# Swapping residues in a nanobody against a GH18 domain-containing protein

The target is a GH18 domain-containing protein from Bacteroidota, possibly a single domain of it.

Target sequence: MFPDTFIALNPDKDYKPTSADSVQLYVTQLPSKPYHEIGILYISTKTNRYDAGVVNQNLAILKKVAAKHGADAIIRLDVTDFNIKGVAVSWE

Starting nanobody, numbered sequentially along the chain: DVQLVESGGGLVQPGGSLRLSCAASESHFWDGDTAWYRQGPGEQRELVAVIASDGETLYADSVKGRFTISRDNAKNMVYLLMSNLRPEDTAVYYCNRVGAKPWGQGTQVTVSS

Predicted structure:
Amino acid sequence: MFPDTFIALNPDKDYKPTSADSVQLYVTQLPSKPYHEIGILYISTKTNRYDAGVVNQNLAILKKVAAKHGADAIIRLDVTDFNIKGVAVSWE
Amino acid sequence: DVQLVESGGGLVQPGGSLRLSCAASESHFWDGDTAWYRQGPGEQRELVAVIASDGETLYADSVKGRFTISRDNAKNMVYLLMSNLRPEDTAVYYCNRVGAKPWGQGTQVTVSS
């Protein structure tokens, strides 16, 4: 189990939390509106299991963590059997 | 109260290499997600490289292909191998666990002809 899922790009900056329900997910397309990257999101799933229920739970966790750190969206979301990665962004 | 000691910085010519080292006073401090950061003149501290607890590595775009983060659990050490250094890599470099405070003193890297 990994205690930290958010890796700040600028660790000395503080961002006002947003709402997990409002965090938008982007897989292959990038947002058309201006944004800046605030952090990297990472969850290890080293169980070697691809289970839709586990993936959905981890995505919900990722949205909550992203919102806590000020994200409006997660871009470049990448889901594999071994991890879930993405980039937390804030609208400009 | 963990003490962090960065070392291995110095003056190097463009295109050169350096290996930075990071020691922590607490055993197993680096078992979690660990990162190198840097702060250039007049700049904010920024992420350079991450080694996650599972060994996955992630890099800032500006250093991909040139820098390598690694960890030696037996020695309780984290390293940053920097290759093909450029003047814009000039900064004070810091190591820490992701999300942790306090910071060490850092180690100065200066890339200049």

All structures and outcomes here are computed predictions, with no experiment to confirm them.

## Design 1: E56R

Glu56, in the binder's CDR2 loop, rests against the target's Tyr42. When introduced into this binder, E56R is predicted to impair binding severely.

The nanobody can no longer be placed reliably, so there are no new contacts to read. Reversing the charge near the target's Lys85 may be to blame. The starting sequence remains the working design.

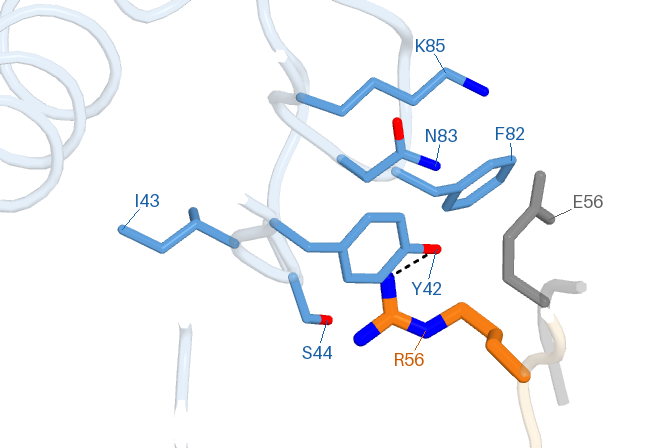
E56R near the target's Tyr42, Asn83 and Lys85, with the old side chain gray, the new one orange and target residues blue. In every panel, a dashed line is a polar contact in that particular model; the discussion ignores those that don't recur across predictions.

## Design 2: V98T

Val98 in CDR3 lies against the target's Asp4 and Ile7. What is modeled here is V98T, and it appears to weaken binding.

Thr98 keeps Ile7 but loses Asp4, and the binder shifts, gaining hydrogen bonds to the target's Ala8 and Asp12. A hydroxyl probably suits the greasy Ile7 less well than the methyl it replaces. Valine stays.

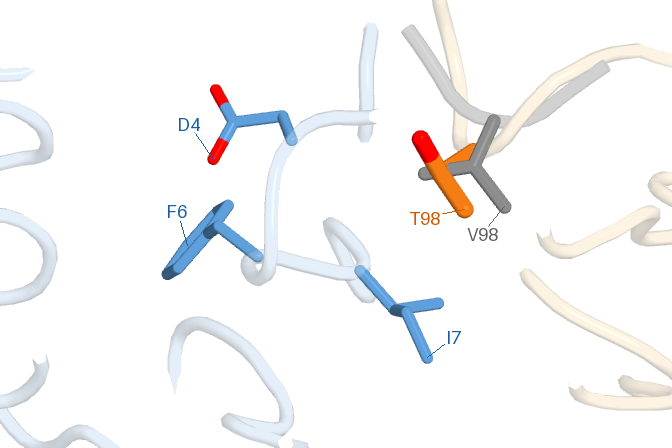
V98T beside the target's Asp4, Phe6 and Ile7.

## Design 3: D54N

Asp54 in CDR2 only grazes the target's Lys46. Here's the takeaway for D54N: predicted binding deteriorates sharply.

No dependable bound arrangement emerges. Losing a negative charge near a lysine could matter, though so faint a contact hardly explains the size of the drop. The swap is discarded.

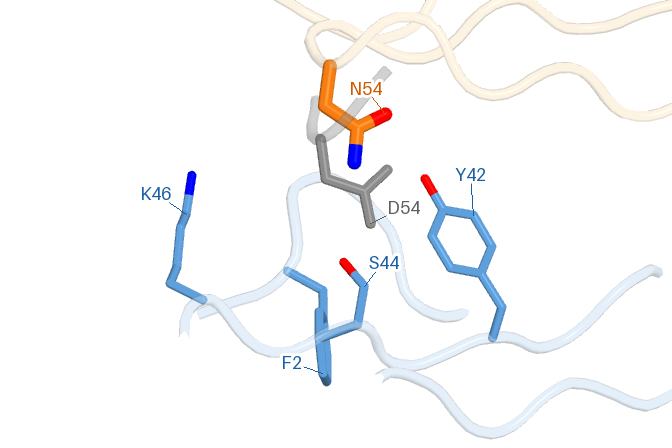
D54N with the target's Tyr42, Ser44 and Lys46.

## Design 4: E56K

This swap puts lysine in place of Glu56, the binder residue leaning on the target's Tyr42. Due to E56K, the modeled interaction is undermined.

Lys56 scarcely reaches Tyr42, although the binder's Leu58 settles against the target's Ile40. Poorer ring contact and a positive charge near the target's Lys85 are plausible costs. Glu56 is kept.

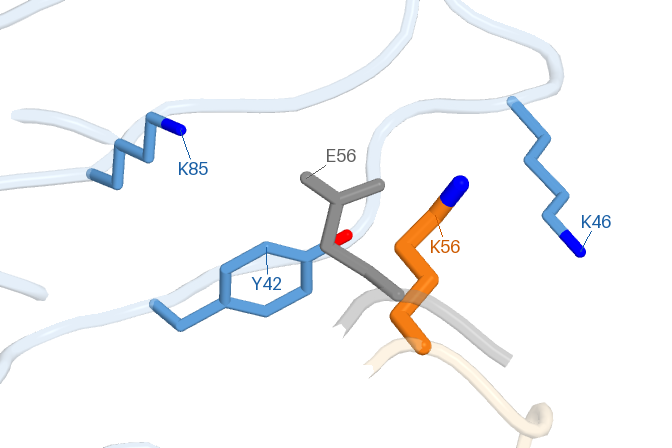
E56K among the target's Tyr42, Lys46 and Lys85.

## Design 5: L58I

Leu58 in CDR2 brushes the target's Ile7, Ile40 and Lys85. The predicted effect of L58I on binding, judged against the working design, is an improvement.

Ile58 sits firmly against the target's Ile40 and Tyr42. Branching closer to the backbone seems to put its hydrophobic bulk where these strand residues can meet it. L58I joins the working design.

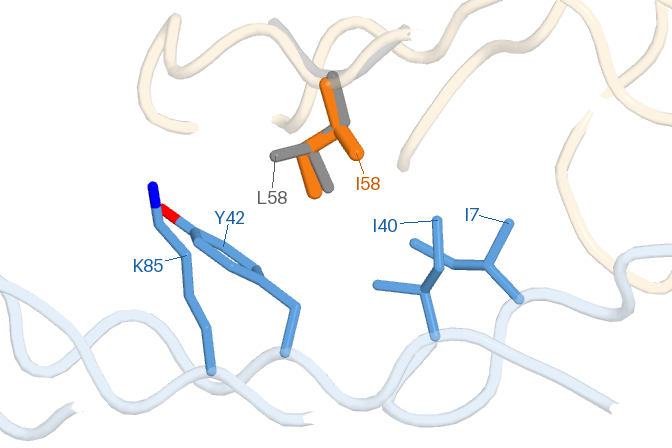
L58I with the target's Ile7, Ile40, Tyr42 and Lys85.

## Design 6: E56Q

With Ile58 in place, the binder's Glu56 touches the target's Tyr42 and forms a salt bridge with its Lys85. Predicted binding strength for the E56Q variant is lower than for the working design.

Gln56 holds on to Tyr42 but loses Lys85. The neutral amide apparently offers nothing to replace the salt bridge, so glutamate stays.

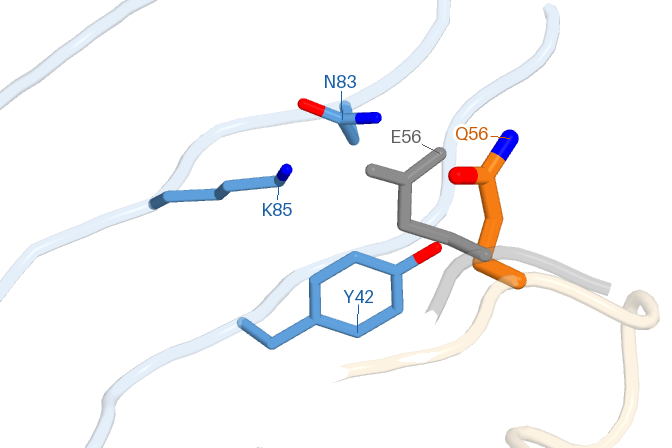
E56Q beside the target's Tyr42, Asn83 and Lys85.

## Design 7: D54N alongside Ile58

The binder's Asp54 now nestles against the target's Tyr42 and Ser44, hydrogen bonding to both. When introduced into this binder, D54N impairs computed binding.

Asn54 retains only the bond to Tyr42. The binder's Ala52 and Ile58 also slip off that ring, while its Glu56 gains hydrogen bonds to the target's Tyr42 and Asn83. A carboxylate may be the better partner for two hydroxyls, and Asp54 remains.

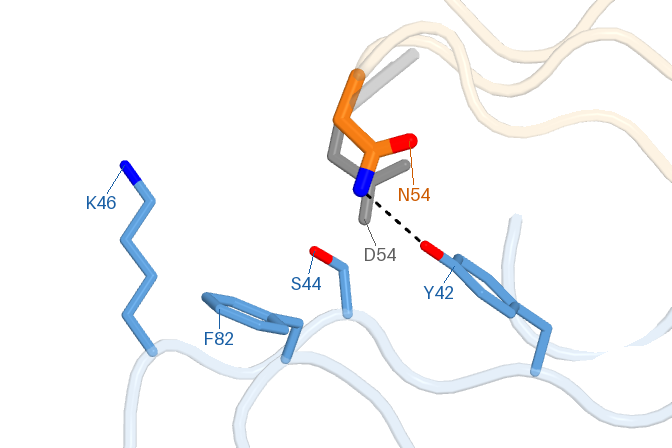
D54N near the target's Tyr42, Ser44, Lys46 and Phe82.

## Design 8: R97K

Arg97 in CDR3 has no lasting contact with the target at this stage. The modeled swap is R97K, and it appears to leave binding unaffected.

Lys97 finds no steady partner either, and it preserves the charge, which probably explains the tie. The working design keeps arginine.

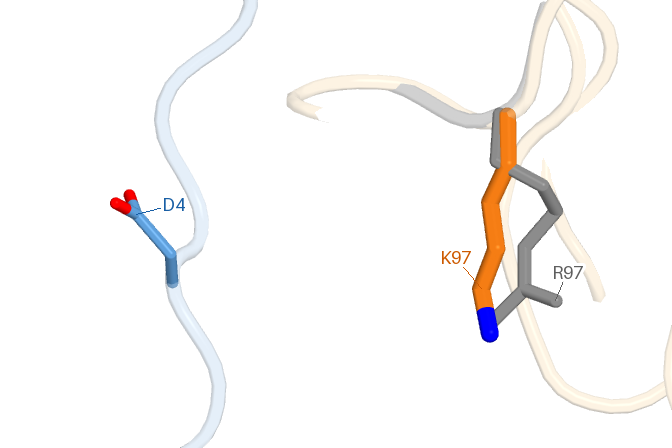
R97K with the target's Asp4.

## Design 9: I58V

The binder's Ile58 spans the target's Ile40 and Tyr42, and valine is one carbon smaller. The takeaway for I58V is that predicted binding deteriorates.

Val58 reaches only Ile40, and the binder's Asp54 loses its close fit against Tyr42 and Ser44. That extra carbon seems to help seat this part of CDR2, so isoleucine stays.

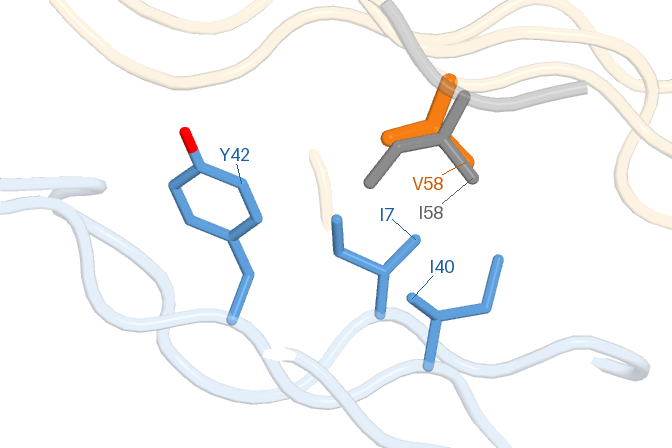
I58V beside the target's Ile7, Ile40 and Tyr42.

## Design 10: G32F

Gly32 in CDR1 makes no consistent contact with the target. With G32F, the computed interaction is essentially undisturbed.

Phe32 lies against the target's Met1, but a chain end is often mobile and may offer little grip. The swap is not carried forward.

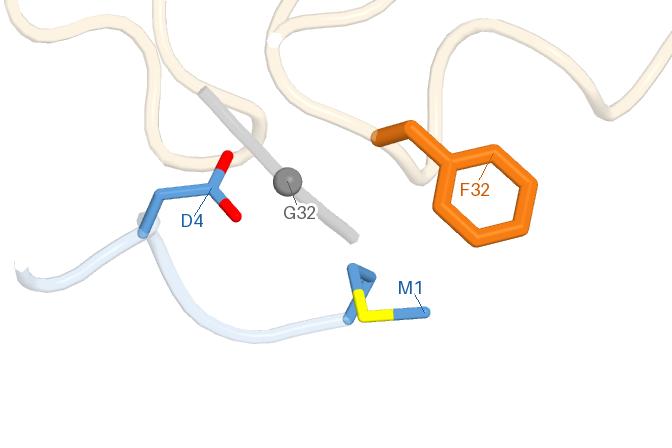
G32F near the target's Met1 and Asp4.

## Design 11: A52F

Ala52 in CDR2 meets the target's Tyr42 with its small side chain. Judged against the working design, the expected effect of A52F is better binding.

Phe52 touches both Ile7 and Tyr42 on the target, and the binder's Arg45 gains a backbone hydrogen bond to the target's Asp12. The ring likely fills hydrophobic space between the two strand residues, outweighing some packing lost by the binder's Val50, Asp54 and Ile58. A52F joins L58I in the working design.

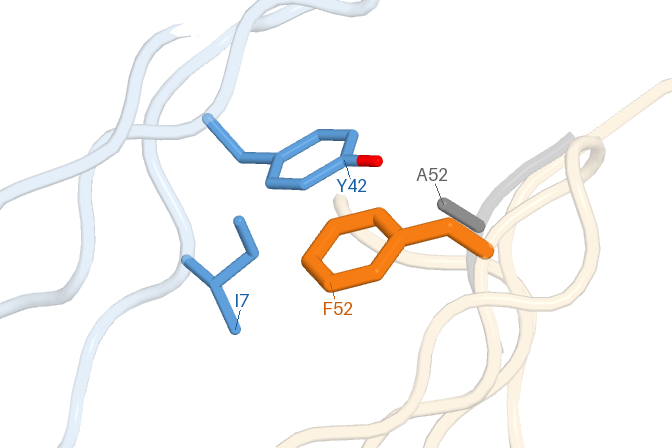
A52F with the target's Ile7 and Tyr42.

## Design 12: D54E

The binder's Asp54 hydrogen bonds to the target's Tyr42 and Ser44 and presses against the tyrosine. Modeled binding strength for the D54E variant seems level with the working design.

Glu54 keeps both interactions with Tyr42 and trades Ser44 for contact with the target's Lys46. Asparagine also loses Ser44 yet fares worse, which suggests that the charge matters more than that bond. Aspartate is retained.

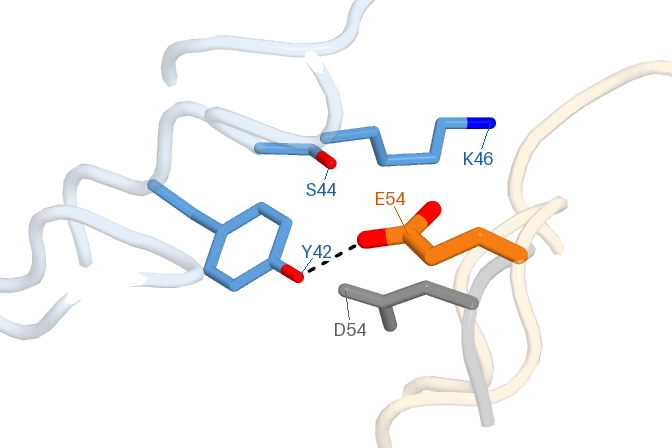
D54E among the target's Tyr42, Ser44 and Lys46.

## Design 13: D33N

Asp33 in CDR1 has no stable partner on the target. Introduced into this binder, D33N is predicted to improve binding.

Asn33 hydrogen bonds to the backbone of the target's Asp4, while the binder's Gln44 lets go of the target's Lys13. An amide can donate a hydrogen bond where a carboxylate cannot, and removing a negative charge near Asp4 may also help. D33N enters the working design.

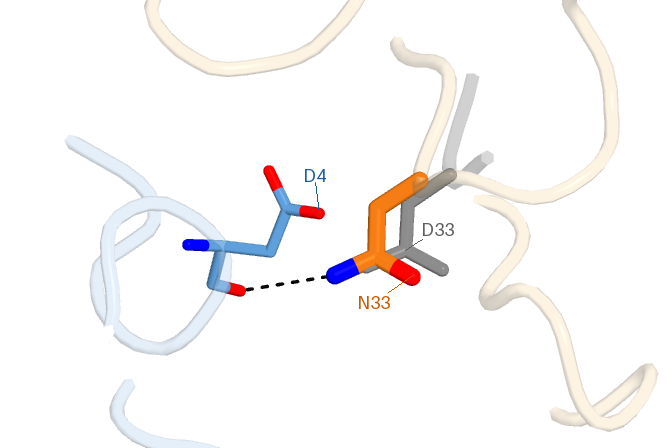
D33N beside the target's Asp4.

## Design 14: F52Y

The binder's Phe52 bridges the target's Ile7 and Tyr42. What is modeled in this case is F52Y, and it appears to impair binding.

Tyr52 touches the same pair, and the binder even gains contacts through Glu56 and Val98, so the contacts do not explain the loss. Partly burying the added hydroxyl may be costly. Phenylalanine stays.

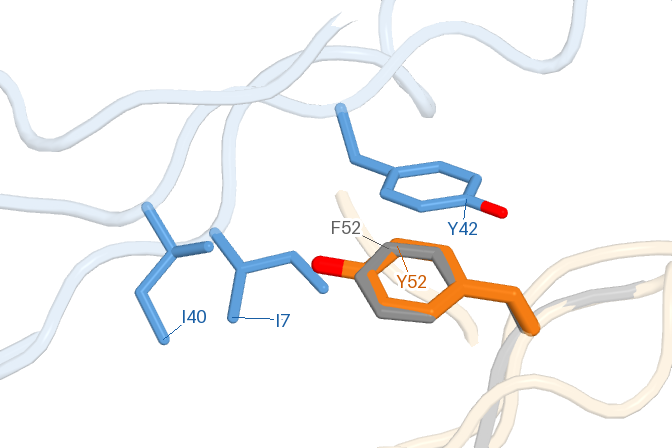
F52Y with the target's Ile7, Ile40 and Tyr42.

## Design 15: E56F

In the current working design, Glu56 rests on the target's Tyr42 without a salt bridge. Here's the takeaway for E56F: predicted binding holds steady.

Phe56 lies against the target's Tyr42 and Lys85. Broader packing may make up for the missing charge, so an acid does not seem essential here. With no clear gain, Glu56 remains.

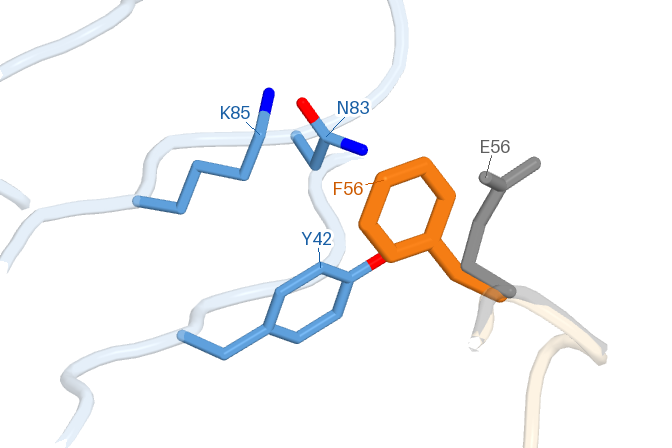
E56F near the target's Tyr42, Asn83 and Lys85.

## Design 16: D54Q

The binder's Asp54 fits against the target's Tyr42 and Ser44, with a hydrogen bond to each. Due to D54Q, the predicted interaction is weakened.

Gln54 keeps just the bond to Ser44, and the binder's Glu56 leaves Tyr42 for the target's Asn83 and Lys85. Since the similarly sized glutamate is tolerated, lost charge is a likelier cause than added length. The swap is dropped.

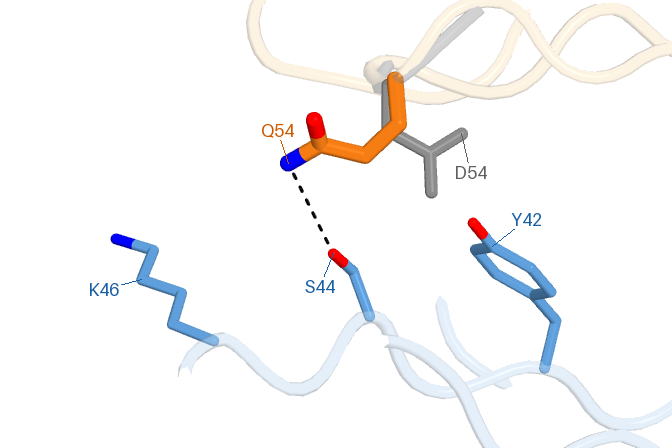
D54Q beside the target's Tyr42, Ser44 and Lys46.

## Design 17: D54N alongside Asn33, Phe52 and Ile58

The binder's Asp54 still engages the target's Tyr42 and Ser44. The computed effect of D54N on binding, judged against the working design, is a reduction.

Asn54 bonds only to Tyr42. The binder's Glu56 gains hydrogen bonds and a salt bridge to the target's Lys85, but these apparently cannot replace an acid at position 54. Aspartate stays.

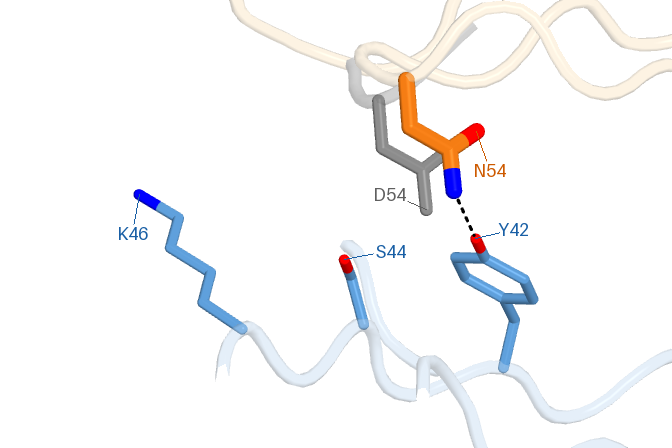
D54N among the target's Tyr42, Ser44 and Lys46.

## D33N, A52F and L58I together

The best design carries these three swaps and is predicted to bind far better than the starting nanobody, with a confidently modeled interface.

Final sequence: DVQLVESGGGLVQPGGSLRLSCAASESHFWDGNTAWYRQGPGEQRELVAVIFSDGETIYADSVKGRFTISRDNAKNMVYLLMSNLRPEDTAVYYCNRVGAKPWGQGTQVTVSS

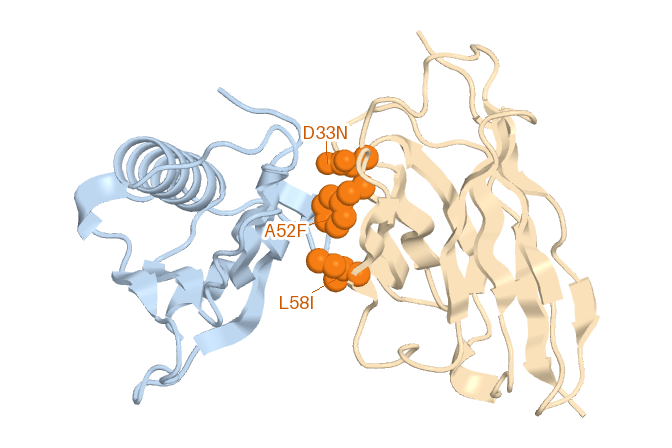
The final complex, with the target pale blue, the binder pale orange and the side chains changed by D33N, A52F and L58I as orange spheres.

## What this target wants from a binder

The predictions favor hydrophobic cover for the target's Ile7, Ile40 and Tyr42. Phenylalanine at binder position 52 and isoleucine at 58 do best among the residues tried, with Val50 and Val98 also meeting Ile7. The framework holds the target's loop from Leu9 to Asp12: the binder's Leu47 pairs backbones with Leu9, its Tyr37, Arg45 and Trp103 gather around Pro11, and Arg45 forms a salt bridge with Asp12. These framework positions are never varied, so their preferences are untested.

Among the binder's polar residues, the predictions favor an acid at 54, facing the target's Tyr42 and Ser44, and asparagine at 33 to reach the backbone of the target's Asp4. The binder's Arg97 also forms a salt bridge with Asp4 in the final model. Position 56 accepts glutamate or phenylalanine against Tyr42.

They disfavor a positive charge at binder position 56, neutral amides at 54 or 56, a shorter side chain at 58, and added hydroxyls at 52 or 98, beside the target's Ile7.